Interviewer: The target is the Clp protease protein ClpS from an unclassified Flavobacteriaceae bacterium: MVIRSLYKKIDFSTNPKVNPEDERQPIVKTERKHELILFNDEVNTFDYVTKTLMAVCDHTFIQAQQCTYIVHFSGKCVVKTGSISDLESRCIRLLDAGLTAEIV

The starting design is a 79-residue minibinder: DALLEFAKEAAKRFKEISDKDAREAAFLEVLIKFAKKSGIDEEKVKKFWNERQKIRKENKGDFEEALEKIDELADKILQ

In silico complex, binder last:
């Protein structure tokens, strides 16, 4: 994850003291699965979107093509589900690639 | 969660922008805003961004390799 290290520093109020983080939240926040949603736009080509999904969301080529198609014709597609912490890095990578994505 | 708020603000900006270069500029603006809140020097963020742009140009056909190189860059510059 290219921006993972940068966003880890942003996430920690004091830069994790160069030490590995030994804890996150004491409160469990993973009781519900979240969805990473990719939204349609007129900025990016089908090929670019497809390749980006393969790299960021671990899609197979076929899966990424299907999601790209759904986004184009239906306006949005759920491209990954998981915990908020897992999806945050993937969402930021999609945004860094110029794609409009959100976590719900 | 600062990362979630960052993602929400960037996505909000993107919905109003239809130019790819403008989206990258907006992403950088949001990145600088949240980095400053976290105590990260704006100069380091801009240095990171300039090197990121070089890596992406040099690896335009290899998304995964570019992502790995930029991740390593972030680790080195933003420490």

How does it sit?

Designer: Its first two helices lie against a target helix, with binder F6, A10, F14 and F27 gathered around target I92 and L95. Binder K15, R23 and R52 form salt bridges with target E102, D41 and D96 respectively, while the binder's fourth helix reaches target Y48, K51 and A55. Every structure and binding outcome here is computed, not measured.

Interviewer: Does a variant with R23F, F63Y and D71A bind less effectively?

Designer: Yes, far less, by prediction, and no reliable pose emerges. R23F removes the salt bridge to target D41 and hydrogen bonds to target G98 and T100, while D71A removes links to target R4 and S5. Those losses plausibly matter more than the hydroxyl added at binder position 63. The start remains the incumbent, our best design so far.

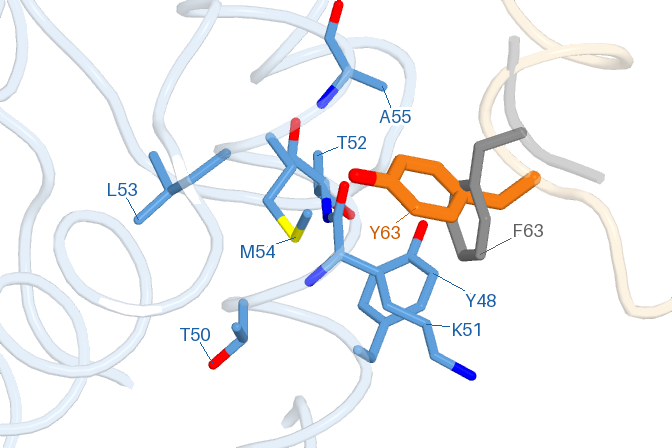
F63Y is overlaid on the earlier pose, with the old side chain gray, the new one orange and target residues, including Y48 and K51, blue. Throughout, dashed lines are the polar contacts of just the one model drawn; only those that persist from model to model count as bonds in the text.

Interviewer: Are F6W, A35P and E64R harmful or helpful to the complex?

Designer: Very harmful, the prediction says, with no dependable placement. Tryptophan may crowd the spot where binder F6 meets target Y7 and I92, proline may disrupt the binder's second helix, and arginine reverses a charge beside target A55. Their effects cannot be separated.

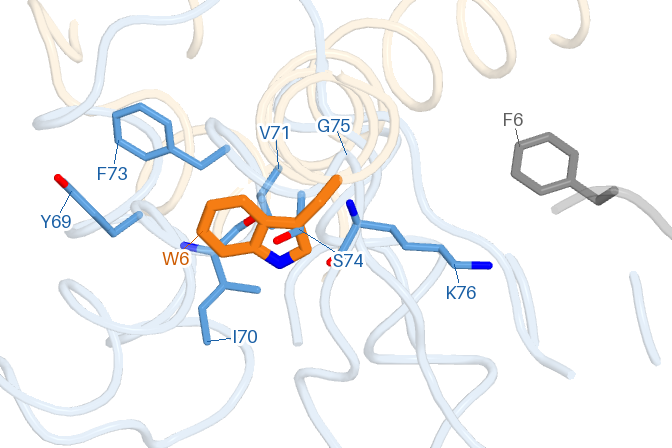
F6W is overlaid on the earlier pose, with target Y69, I70 and F73 among the residues drawn.

Interviewer: Do F14Y and E64K raise, lower or preserve binding?

Designer: They raise predicted binding, and this variant becomes the incumbent. Binder Y14 keeps a ring against target L95, G98 and L99 and adds a hydrogen bond to the L95 backbone. Binder position 64 trades contact with target A55 for a salt bridge to D58. Either new interaction could contribute.

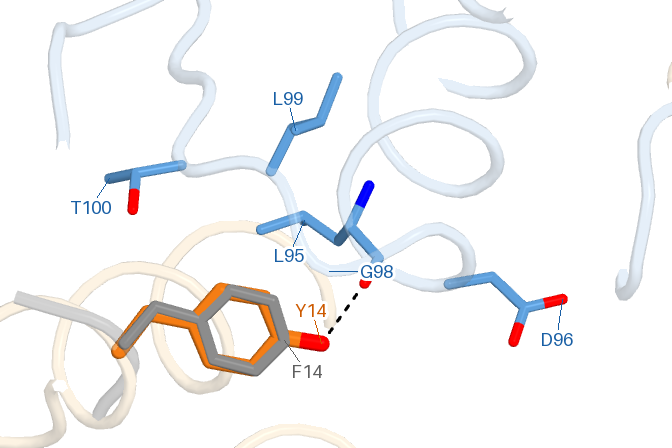
F14Y is shown with target L95, G98, L99 and T100.

Interviewer: Do L4H, A10I and F63I make the binder less effective?

Designer: No, about equally effective as modelled, so the incumbent stays. Binder H4 still meets target I103 and adds E88, binder I10 stays on target L95, and binder I63 keeps target Y48, K51 and T52. The bridge to target D58 disappears without evident cost.

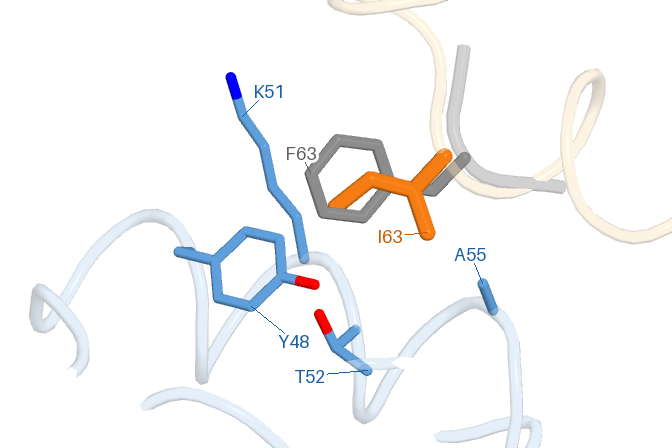
F63I is shown with target Y48, K51, T52 and A55.

Interviewer: Are K20E, A35P and L67P harmful or helpful?

Designer: Severely harmful in the prediction, which yields no trustworthy pose. Binder K20 normally touches target V43 and Y48 and hydrogen-bonds to N44, while binder L67 rests against target A55. Besides reversing the lysine's charge, this variant puts prolines into two helices. Proline lacks the backbone hydrogen a helix relies on, so the fold may suffer.

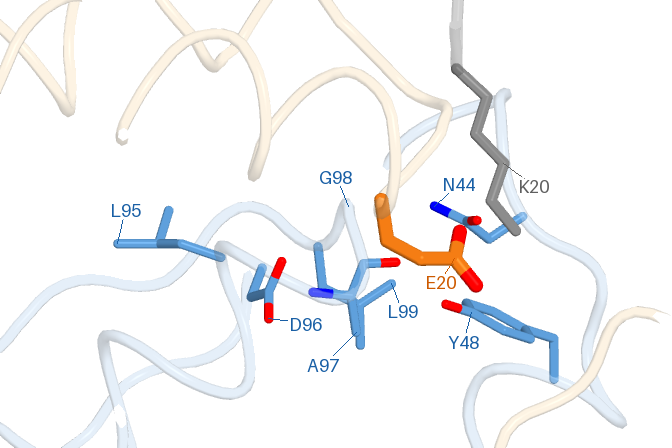
K20E is overlaid on the earlier pose, with target N44, Y48 and L95 to L99.

Interviewer: Do R56K, L67M and L78R raise, lower or preserve binding?

Designer: They roughly preserve computed binding and are not kept. The pose shifts: binder position 67 moves from target A55 to R93, and binder R78 gains a salt bridge to target E88. Position 56 loses its faint contacts and the bridge to target D58 goes, so gains and losses may cancel.

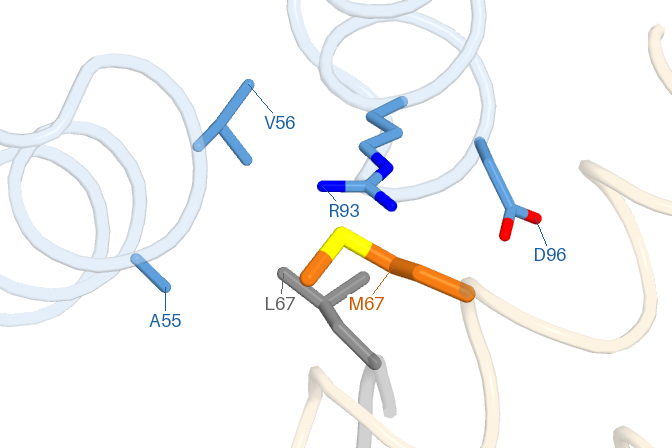
L67M is shown with target A55, V56, R93 and D96.

Interviewer: Do L4A, A7E and A10S render the binder less effective?

Designer: Yes, much less effective, as predicted. Binder A4 no longer reaches target I103, and binder S10 puts a polar group against target L95. Where binder A7 only grazes target C91, I92 and L95, glutamate presses against them and against acidic E88. This largely nonpolar patch probably tolerates the added charge and polarity poorly.

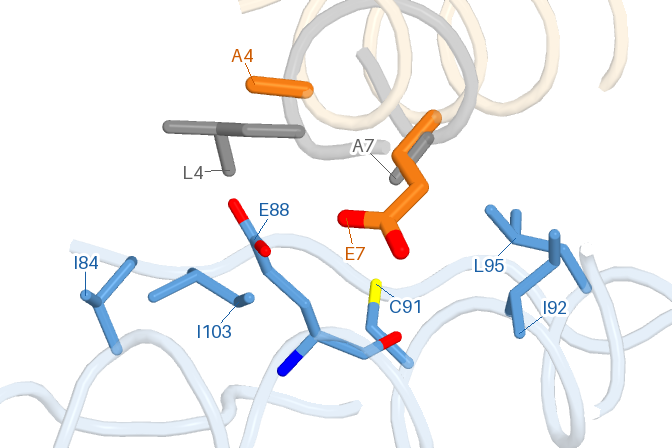
A7E and L4A are shown with target E88, C91, I92, L95 and I103.

Interviewer: Do A7W and F63L harm or help the complex?

Designer: They harm it, according to the prediction. Binder W7 reaches target C91, E102 and I103, while binder L4 loses I103, suggesting that the large ring displaces its neighbour. Binder L63 keeps target T52 but loses Y48 and K51, and contacts with target A55 and D58 also go.

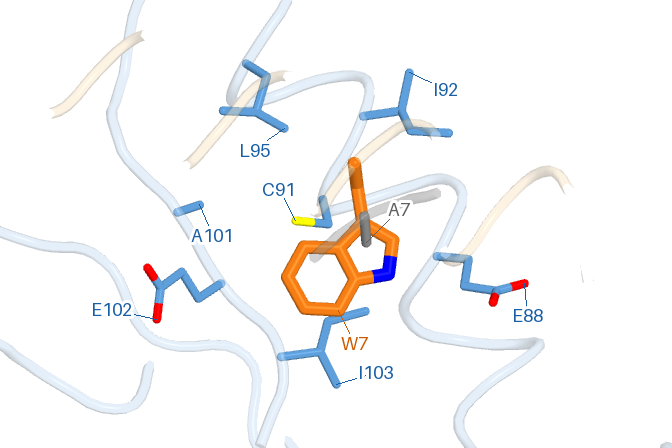
A7W is shown with target C91, I92, E102 and I103.

Interviewer: What do A2G, A10M and R23M do to binding?

Designer: They lower predicted binding sharply. Binder M23 touches target V43 and G98 but cannot reproduce arginine's salt bridge to D41 or hydrogen bond to the G98 backbone. That is a likely cause, though not an isolated one. The pose also shifts, binder G2 loses a faint contact with target D11, and binder M10 brings more bulk against target L95.

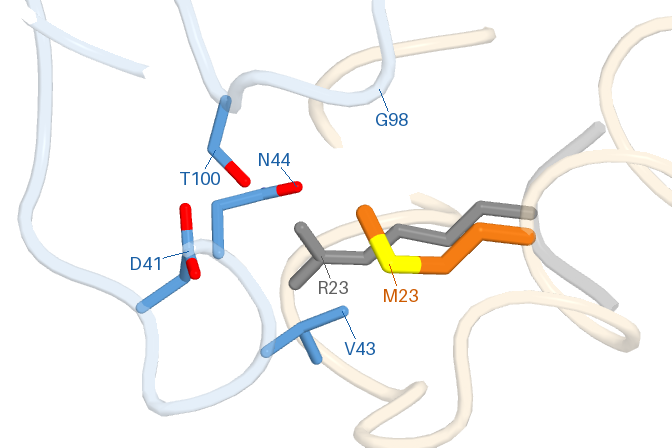
R23M is shown with target D41, V43, G98 and T100.

Interviewer: Do F27Y and L78F make the binder less effective?

Designer: No, it is expected to bind about equally well, and the incumbent stands. Binder Y27 keeps target L95 and D96, loses I92 and hydrogen-bonds to Y7. Binder F78 gains target L6 and K9. Lost links to target N44, Y48 and D58 may offset these additions.

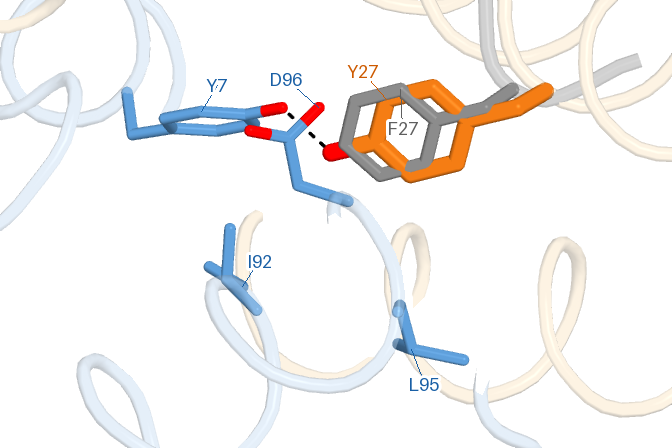
F27Y is shown with target Y7, I92, L95 and D96.

Interviewer: Are F6V and S38I harmful or helpful?

Designer: Strongly harmful to the modelled complex. Binder V6 still touches target I92 but no longer reaches Y7, and neighbouring binder L3 loses target I92. Binder I38 also gives up serine's contact with target I10. Valine may be too small to fill the space the ring occupies.

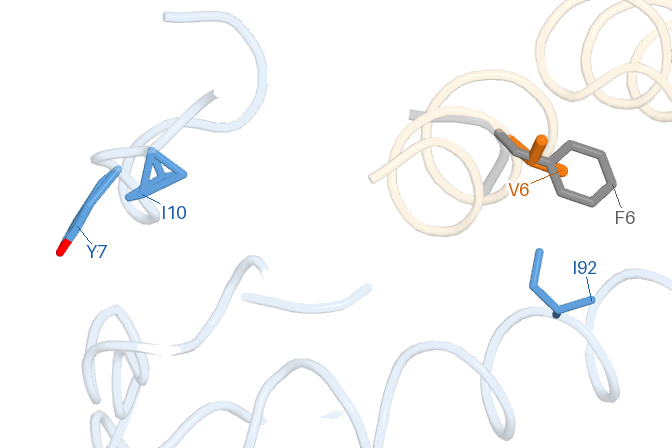
F6V is shown with target Y7, I10 and I92.

Interviewer: Do A10V and D75E raise, lower or preserve binding?

Designer: They more or less preserve it in the prediction, so neither is adopted. Valine meets target L95 as alanine does, again suggesting room for a branched nonpolar side chain. Binder E75 loses aspartate's salt bridge to target R4, which therefore seems dispensable.

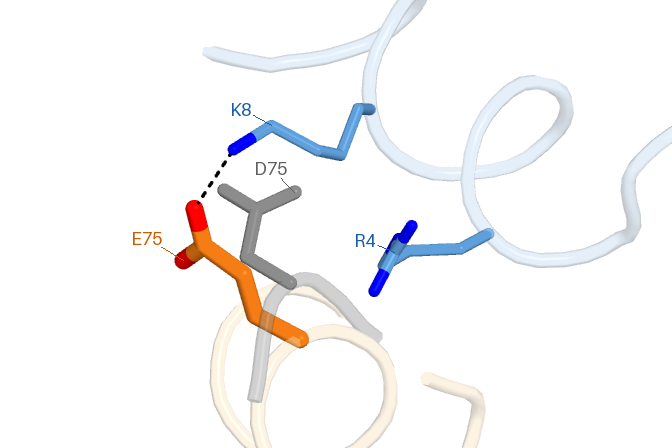
D75E is shown with target R4 and K8.

Interviewer: Do A35L, F63L and L67F render the binder less effective?

Designer: No, more effective by prediction, and all three enter the incumbent. Binder L35 turns a glancing touch into packing against target K9 and I10, and binder F34 joins it at I10. Binder F67 leaves target A55 for R93, whose long side chain and flat charged end can suit an aromatic ring. Binder L63 keeps only target T52. It also appears in a losing variant, so the other changes are likelier sources of the gain.

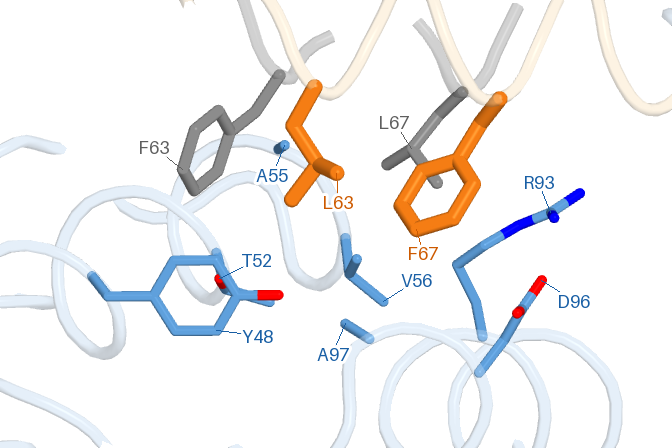
F63L and L67F are shown with target Y48, T52, A55 and R93.

Interviewer: Are I17L and F27H harmful or helpful?

Designer: Very harmful, as computed. Binder H27 hydrogen-bonds to target Y7 and keeps D96, as tyrosine does, but loses L95. That contrast suggests a large hydrophobic ring matters more than the hydrogen bond. However, binder L17 also loses a slight touch on target V43, and binder L3 loses target E88 and I92.

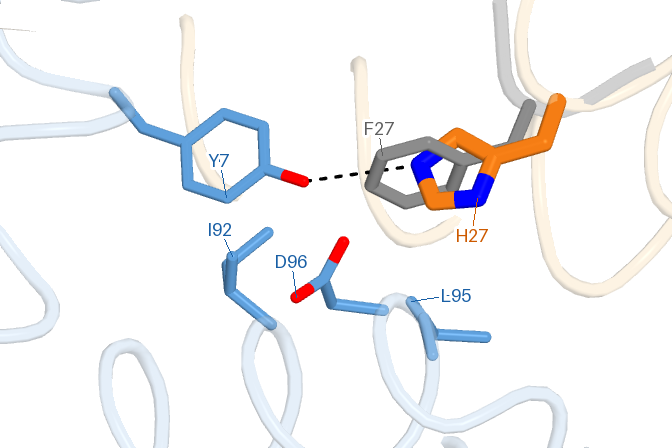
F27H is shown with target Y7, I92, L95 and D96.

Interviewer: Do F27M, R52A and F67A raise, lower or preserve binding?

Designer: They lower predicted binding greatly, leaving no credible pose. The variant removes the ring against target L95 and D96, the salt bridge and backbone hydrogen bond to D96, and the ring against R93. All these contacts lie on one target helix, so the losses may compound.

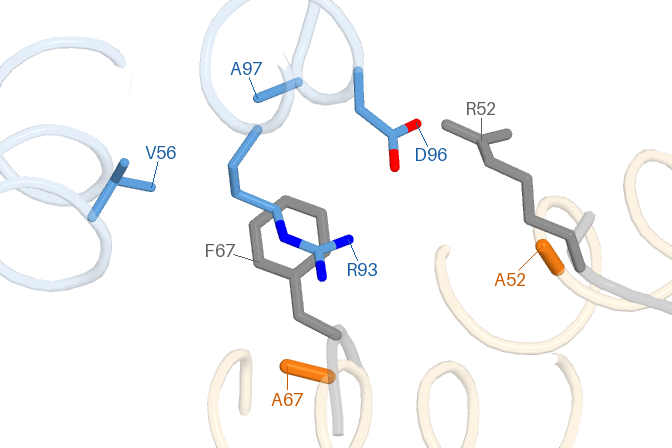
F67A and R52A are overlaid on the earlier pose, with target V56, R93, D96 and A97.

Interviewer: Do L3R, K8R and S38E make the binder less effective?

Designer: No, it is predicted to be more effective, and this variant becomes the incumbent. In a shifted pose, binder R3 keeps target E88 and I92 and exchanges Y7, I10 and D11 for L6 and K9. Its charge may suit E88, though no salt bridge appears. Binder R8 brushes target I103, and binder E38 swaps a hydrogen bond to the target K9 backbone for contact with M1. Binder I70 gains target Y7, while binder F34 and L35 lose their contacts. These exchanges do not clearly explain the gain.

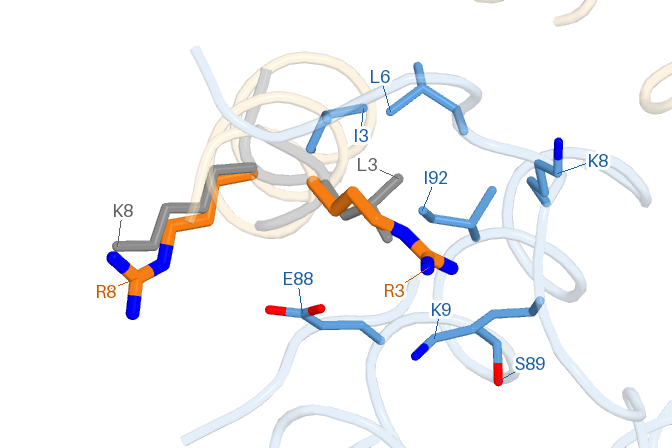
L3R and K8R are shown with target L6, K9, E88 and I92.

Interviewer: Which design is best overall?

Designer: That incumbent, which is predicted to bind far better than the start and has a confidently modelled interface. It carries L3R, K8R, F14Y, A35L, S38E, F63L, E64K and L67F: DARLEFAREAAKRYKEISDKDAREAAFLEVLIKFLKKEGIDEEKVKKFWNERQKIRKENKGDLKEAFEKIDELADKILQ

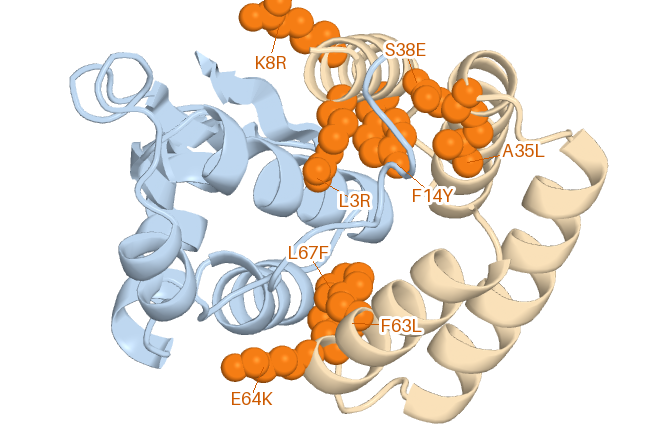
The final complex shows the target in pale blue and the binder in pale orange, with side chains that differ from the start as orange spheres.

Interviewer: What does this target want from a binder?

Designer: The predictions favor hydrophobic cover over target I92 and L95. On the binder, that means phenylalanine at 6, phenylalanine or tyrosine at 27, and alanine, valine or isoleucine at 10. Tyrosine at 14 adds a hydrogen bond to the target backbone, and phenylalanine at 67 lies against target R93. Around this core, they favor keeping binder R23 and R52, which pair with target D41 and D96 and also hydrogen-bond to the target backbone. Binder position 63 accepts several nonpolar side chains, and the bridges to target R4 and D58 seem optional.

Because the changes come in groups, each preference is an inference. With that caution, the predictions favor keeping binder position 7 small and uncharged, avoiding prolines within the helices, and not shrinking the core rings or replacing the anchoring arginines with nonpolar residues.